Scientist: What is the target, and where does the binder sit?

Colleague: It is a bacterial phosphatase, possibly a single domain of one. The site is mostly loops, with some helix and strand residues.

Scientist: The target sequence is: MPKEPLQAVTPGRGASLGMFVTTGYCICEECSGGFELTYSGTVPQAGHTISADISLFPIGTRLMIGDIIYTVEDIGSNVKGNHIDIYYNNHEEATAHGRQTEEVFAVQ

The starting minibinder, 83 residues long, is: NPSLFNSSAEQEIALDRILARAMKDLEKQLAGKSMKQKKKIVEAYFRKNRKEIIKALGISDSQFEHALLLLMARMMSMLRPSQ

Colleague: Every structure and binding outcome here is computed, not measured.

Scientist: Binder Lys39, in helix 2, only grazes target Gly33 and Phe35. Is arginine in its place a downgrade?

Colleague: No, a predicted upgrade, and it becomes the running best. Arg39 hydrogen-bonds to the backbone of target Gly33 and Gly34 and rests against Phe35, while binder Arg80 gains a hydrogen bond to target Ser32. Arginine's multiple donors probably suit this glycine loop's exposed carbonyls.

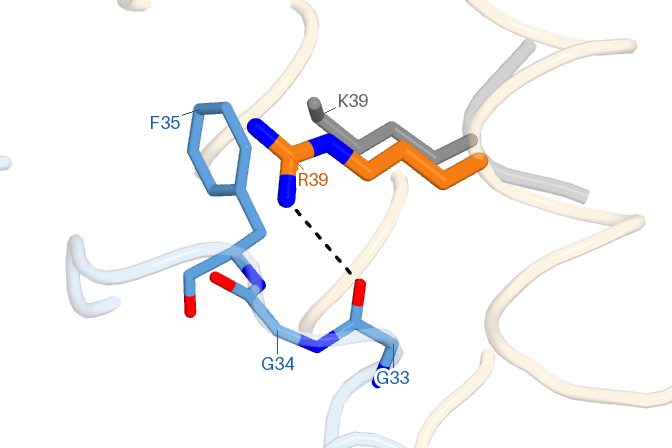
Arginine (orange) in place of Lys39 (gray), with target Gly33, Gly34 and Phe35 (blue). Only one of the repeated predictions is pictured each time, with dashes for its possible hydrogen bonds; the text counts only contacts that most of the models share.

Scientist: Tyrosine in place of Ala67, a helix 3 residue with no steady target contact: good idea or bad?

Colleague: Good idea; predicted affinity rises, and it is carried forward. Tyr67 makes no steady contact either, though binder Asn1 gains contacts with target Thr42 and Glu73. The benefit may be indirect.

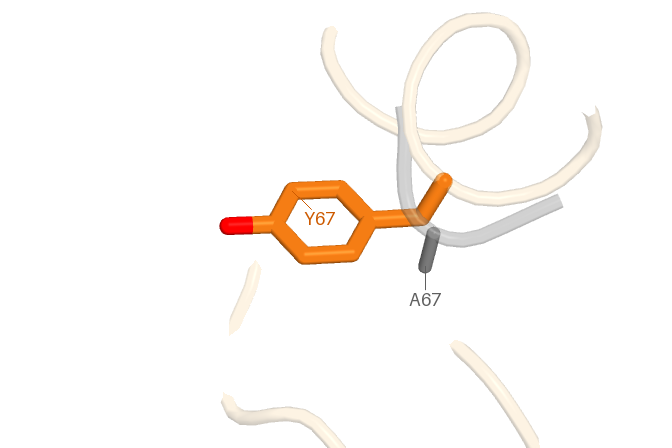
Tyrosine in place of Ala67, with no target residue close enough to draw.

Scientist: Binder loop residue Leu4 touches target Leu37 and shares a backbone hydrogen bond with Gly41. Binder Ala73, in helix 3, meets target Phe35 and Leu37. Is binding enhanced by glutamine in place of Leu4 plus leucine in place of Ala73?

Colleague: No, predicted binding is greatly diminished. Leu73 keeps the same partners, but Gln4 loses its contacts and binder Asn1 loses target Thr42 and Glu73, despite gains near the other terminus. A loosened N-terminal loop may be responsible, though neither substitution is isolated.

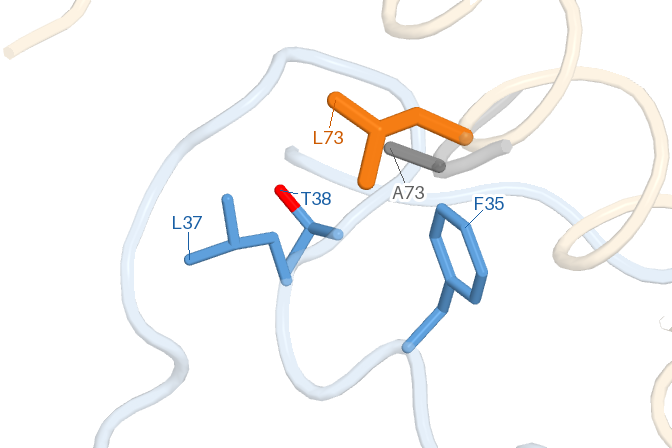
Leucine in place of Ala73, with target Phe35, Leu37 and Thr38.

Scientist: In the binder's terminal loops, Asn1 hydrogen-bonds to target Glu73 and the Val43 backbone, while Pro81 skims target Ser77 and nearby residues. Is glutamine in place of Asn1, with threonine in place of Pro81, a downgrade?

Colleague: Yes, a predicted downgrade. Gln1 keeps the Val43 bond and adds one to target Gln45, but loses Glu73 and His48. Thr81 hydrogen-bonds to target Ser77. The longer amide may fit less well, but either substitution could be responsible.

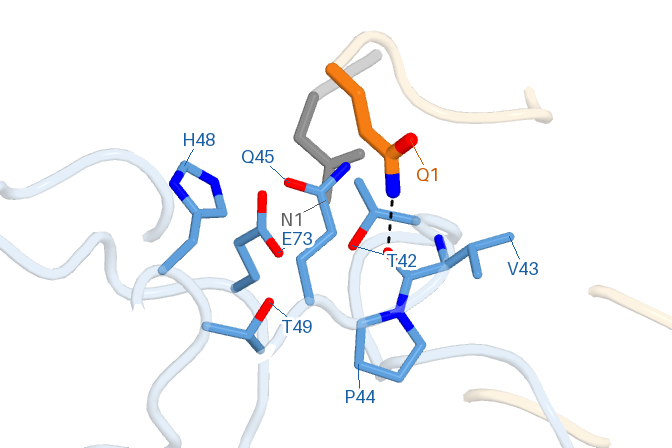
Glutamine in place of Asn1, with target residues including Val43, Gln45, His48 and Glu73.

Scientist: The binder's terminal Gln83 lightly touches target Thr23 and Arg99. Is glutamate in its place a good idea?

Colleague: A bad one; predicted binding drops sharply. Glu83 brushes target Thr23 and Asp85, and repulsion from that aspartate is a plausible cause.

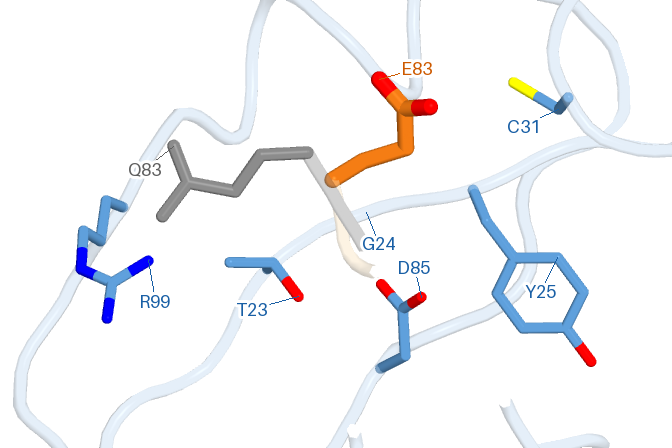
Glutamate in place of Gln83, with target residues including Thr23, Asp85 and Arg99.

Scientist: Is binding enhanced by leucine in place of Ser7, in the opening loop, plus tyrosine in place of Leu15, in helix 1? Neither original steadily contacts the target.

Colleague: Yes, enhanced in the prediction, so both join the running best. Neither newcomer makes steady contact. Binder Arg74 gains a hydrogen bond to the target Tyr39 backbone, while binder Leu69 and Met76 lose their packing against target Phe35. These changes don't clearly explain the gain, and the credit can't be divided.

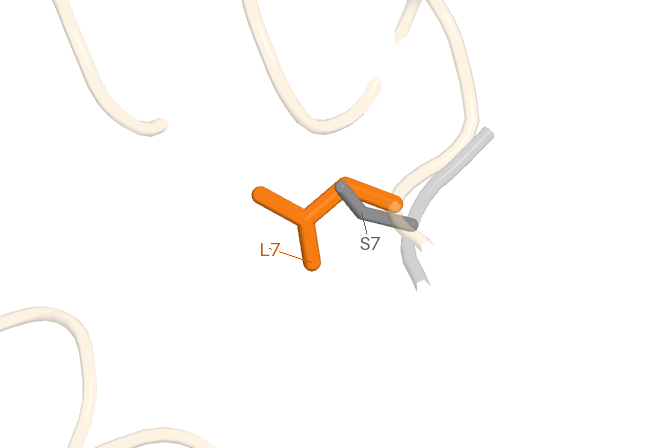
Leucine in place of Ser7, with no target residue near enough to show.

Scientist: Binder Met78, in helix 3, lies against target Ile75. Should phenylalanine in its place count as a downgrade?

Colleague: Yes, a computed downgrade. Phe78 still meets Ile75, so the contacts don't explain it; perhaps flexible methionine fits better than a rigid ring.

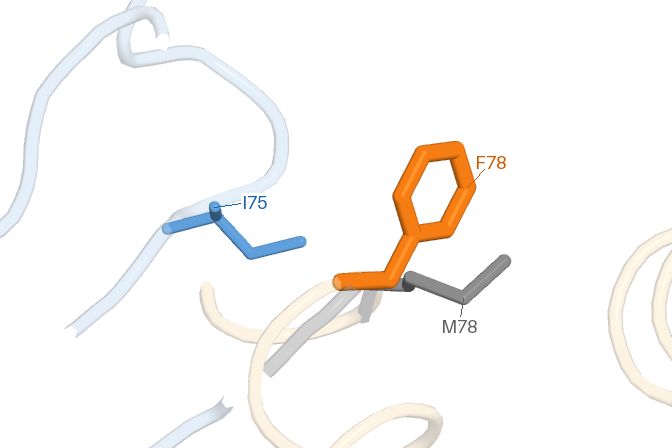
Phenylalanine in place of Met78, with target Ile75.

Scientist: Binder Ser77, in helix 3, nestles against target Tyr39 and Ile75, hydrogen-bonding to Asp74 and the Tyr39 backbone. Tryptophan in its place: good idea or bad?

Colleague: Bad idea; predicted binding falls steeply. The binder can no longer be placed reliably on the target. Tryptophan is probably too bulky for a spot that suits a small hydroxyl.

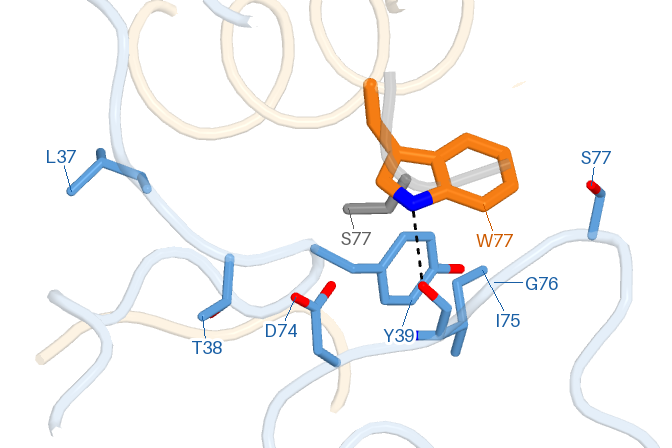
Tryptophan in place of binder Ser77, with target residues including Tyr39, Asp74 and Ile75.

Scientist: Binder Leu4 pairs its backbone with target Gly41. Does tyrosine in its place enhance binding?

Colleague: No, modelled binding is much diminished. Tyr4 only grazes Gly41, and binder Met35 loses target Glu30. Glutamine also lacks that backbone bond, so leucine may help position the loop to form it.

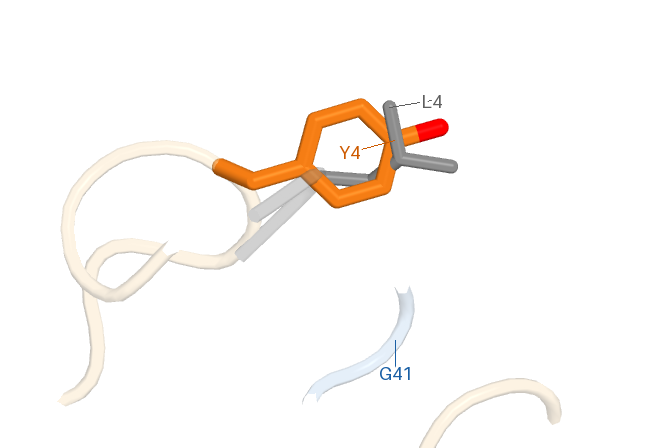
Tyrosine in place of Leu4, with target Gly41 and the old binder laid onto the new pose.

Scientist: Binder Ser82, in the tail, brushes target Thr23, Asn78, Val79, His83 and Asp85. Is asparagine in its place a step down?

Colleague: Yes, a predicted step down. Asn82 hydrogen-bonds to target Ser77 and meets Asn78, but binder Gln83 loses its backbone bond to target Arg99, and binder Asn1 its packing against target Glu73. The losses apparently outweigh the gains.

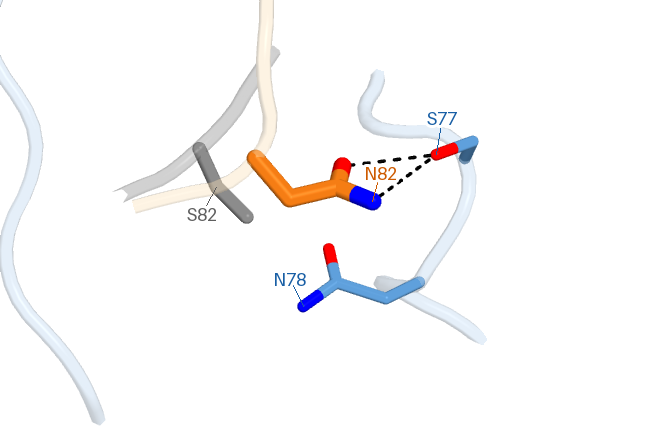
Asparagine in place of Ser82, with target Ser77 and Asn78 and the old binder laid onto the new pose.

Scientist: Is glycine in place of Leu79, which hardly reaches target Ser77 from helix 3, a good idea?

Colleague: No; expected affinity drops sharply. The faint contact is unchanged, so the cause may be internal: glycine tends to destabilize helices, and this one leads directly into binder Arg80.

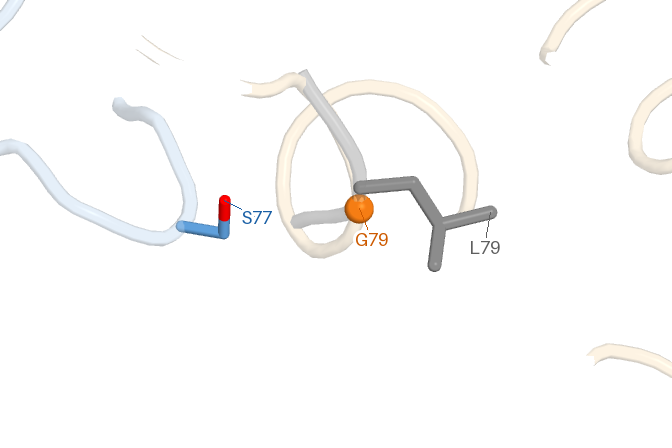
Glycine in place of Leu79, with target Ser77.

Scientist: Binder Lys36, in helix 2, forms a salt bridge with target Glu29. Is binding enhanced by glutamate in its place?

Colleague: No, it is predicted to weaken. Glu36 puts a negative charge beside Glu29, likely turning attraction into repulsion. Binder Arg39 also loses its bond to target Gly34.

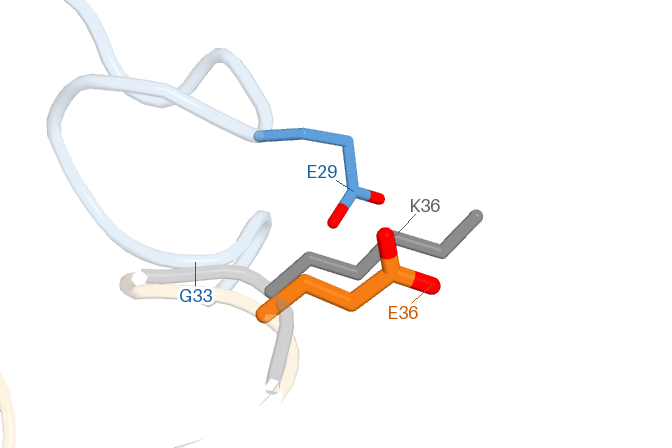
Glutamate in place of Lys36, with target Glu29 and Gly33.

Scientist: In the running best, binder Gln83 touches target Thr23 and hydrogen-bonds to Gly24, Ala94 and Arg99. Is arginine in place of both Gln83 and the salt-bridging Lys36 a downgrade?

Colleague: Yes, a modelled downgrade. Arg36 touches target Glu29 without the salt bridge. Arg83 trades the Ala94 bond for bonds to target His91 and Thr95. The lost bridge may matter, but the two effects can't be separated.

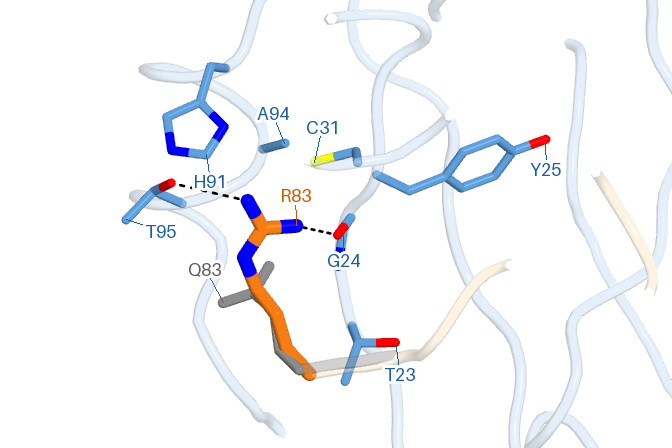
Arginine in place of Gln83, with target residues including Gly24, His91, Ala94 and Thr95.

Scientist: Isoleucine in place of Phe5, a loop residue resting on target Gly41: good or bad for binding?

Colleague: Bad; predicted binding drops. Ile5 has no steady contact and binder Asn1 loses its hydrogen bonds, although helix 3 gains packing against target Phe35 and Leu37. A flat ring over glycine may steady the binder's N-terminus.

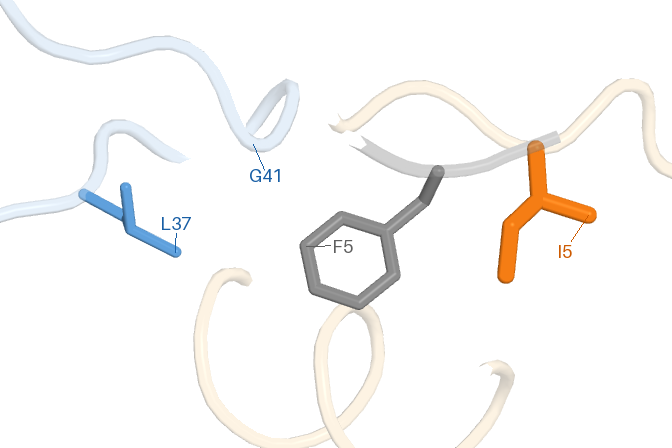
Isoleucine in place of Phe5, with target Leu37 and Gly41.

Scientist: Binder Arg74, in helix 3, leans on target Tyr39 and hydrogen-bonds to its backbone. Does serine in its place improve binding?

Colleague: No, computed binding is greatly diminished. Ser74 keeps both interactions, but the pose shifts and binder Asn1 loses its bonds to target Val43 and Glu73. The long arginine may help set the binder's orientation.

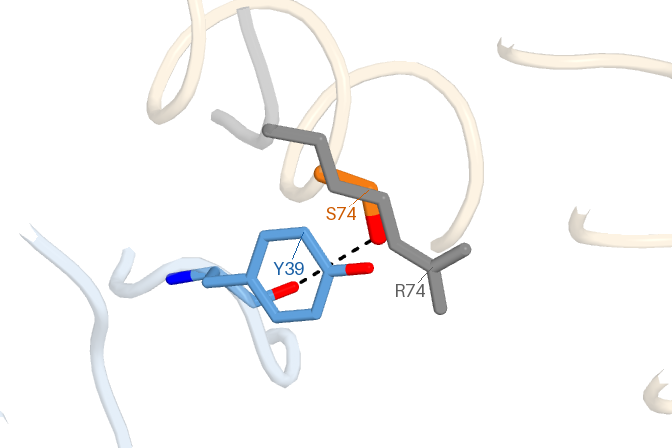
Serine in place of Arg74, with target Tyr39.

Scientist: Binder Arg80, in the tail, forms a salt bridge with target Asp74, touches Tyr25, and hydrogen-bonds to Ser32, Ile75 and Ser77. Is methionine in its place a downgrade?

Colleague: Yes, a large predicted one. Met80 lies against target Tyr25, Cys31 and Ser32, and its backbone still bonds to target Ser77. The salt bridge and side-chain hydrogen bonds vanish, suggesting that packing cannot replace them.

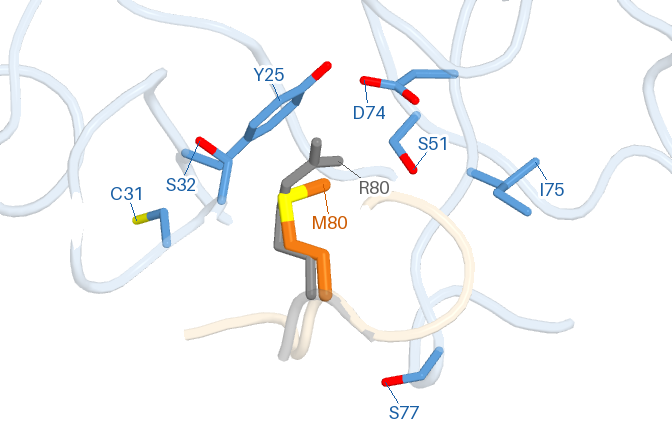
Methionine in place of Arg80, with target residues including Tyr25, Ser32, Asp74 and Ile75.

Scientist: Binder Asp25, in helix 1, has no steady contact, and Leu69, in helix 3, skims target Phe35 and Leu37. Glutamate in place of Asp25 with lysine in place of Leu69: good idea or bad?

Colleague: Neither, really. Predicted binding holds steady, and the running best stays. Glu25 and Lys69 engage the target as little as their predecessors, which probably explains the tolerance.

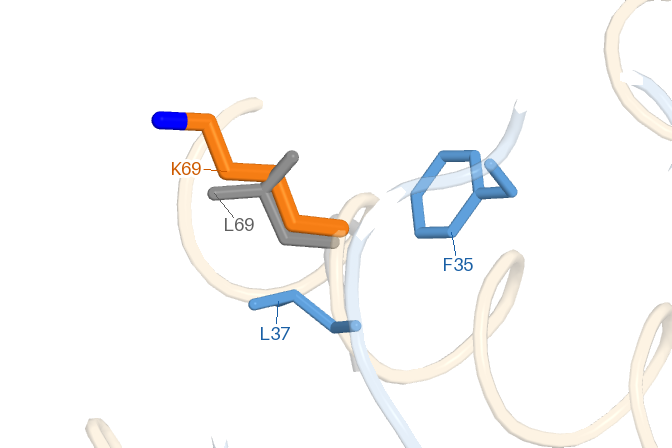
Lysine in place of Leu69, with target Phe35 and Leu37.

Scientist: Is binding enhanced by leucine in place of Ser82, with its faint contacts around target Asn78?

Colleague: No, predicted binding is diminished. Leu82 settles against target Asn78 and His83, but binder Gln83 again loses its bond to target Arg99. As with asparagine, extra bulk may displace the tail.

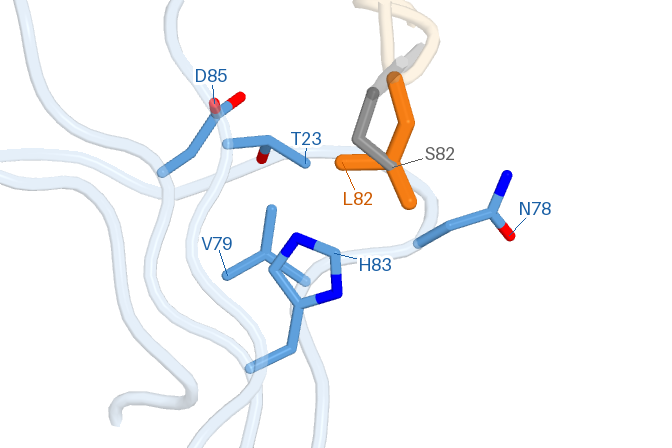
Leucine in place of Ser82, with target Thr23, Asn78, Val79, His83 and Asp85.

Scientist: Which design is best overall?

Colleague: The one carrying Leu7, Tyr15, Arg39 and Tyr67. It is predicted to bind far better than the start, with a confidently modelled interface. Its sequence is: NPSLFNLSAEQEIAYDRILARAMKDLEKQLAGKSMKQKRKIVEAYFRKNRKEIIKALGISDSQFEHYLLLLMARMMSMLRPSQ

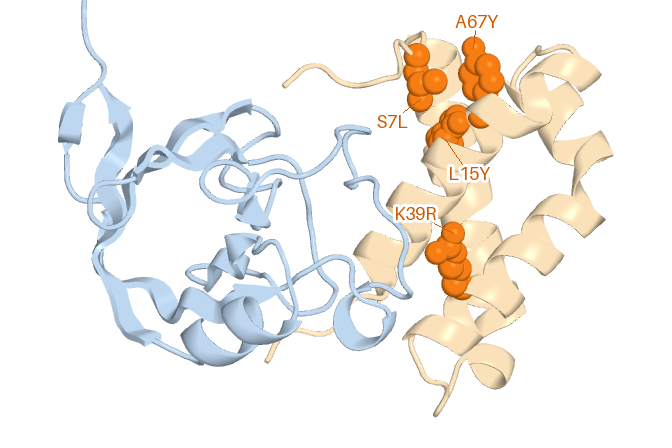
The final complex, with the target pale blue, the binder pale orange and side chains changed from the start as orange spheres.

Scientist: So what does this target want from a binder?

Colleague: The predictions favor well-placed positive side chains: binder Arg80 at target Asp74, Lys36 at target Glu29, Arg39 at the backbone of target Gly33 and Gly34, and Arg74 against target Tyr39. They favor a small hydroxyl at binder position 77 and methionine at 78, both against target Ile75, while binder Met72 and Ala73 cover target Phe35.

At the binder's ends, they favor keeping Asn1, Leu4 and Phe5 along the target loop around Gly41, a small Ser82 and a neutral Gln83. Positions without target contact can help too. They disfavor acids near target Glu29 or Asp85, glycine at binder position 79, extra bulk at 77 or 82, and new contacts bought at the cost of existing hydrogen bonds.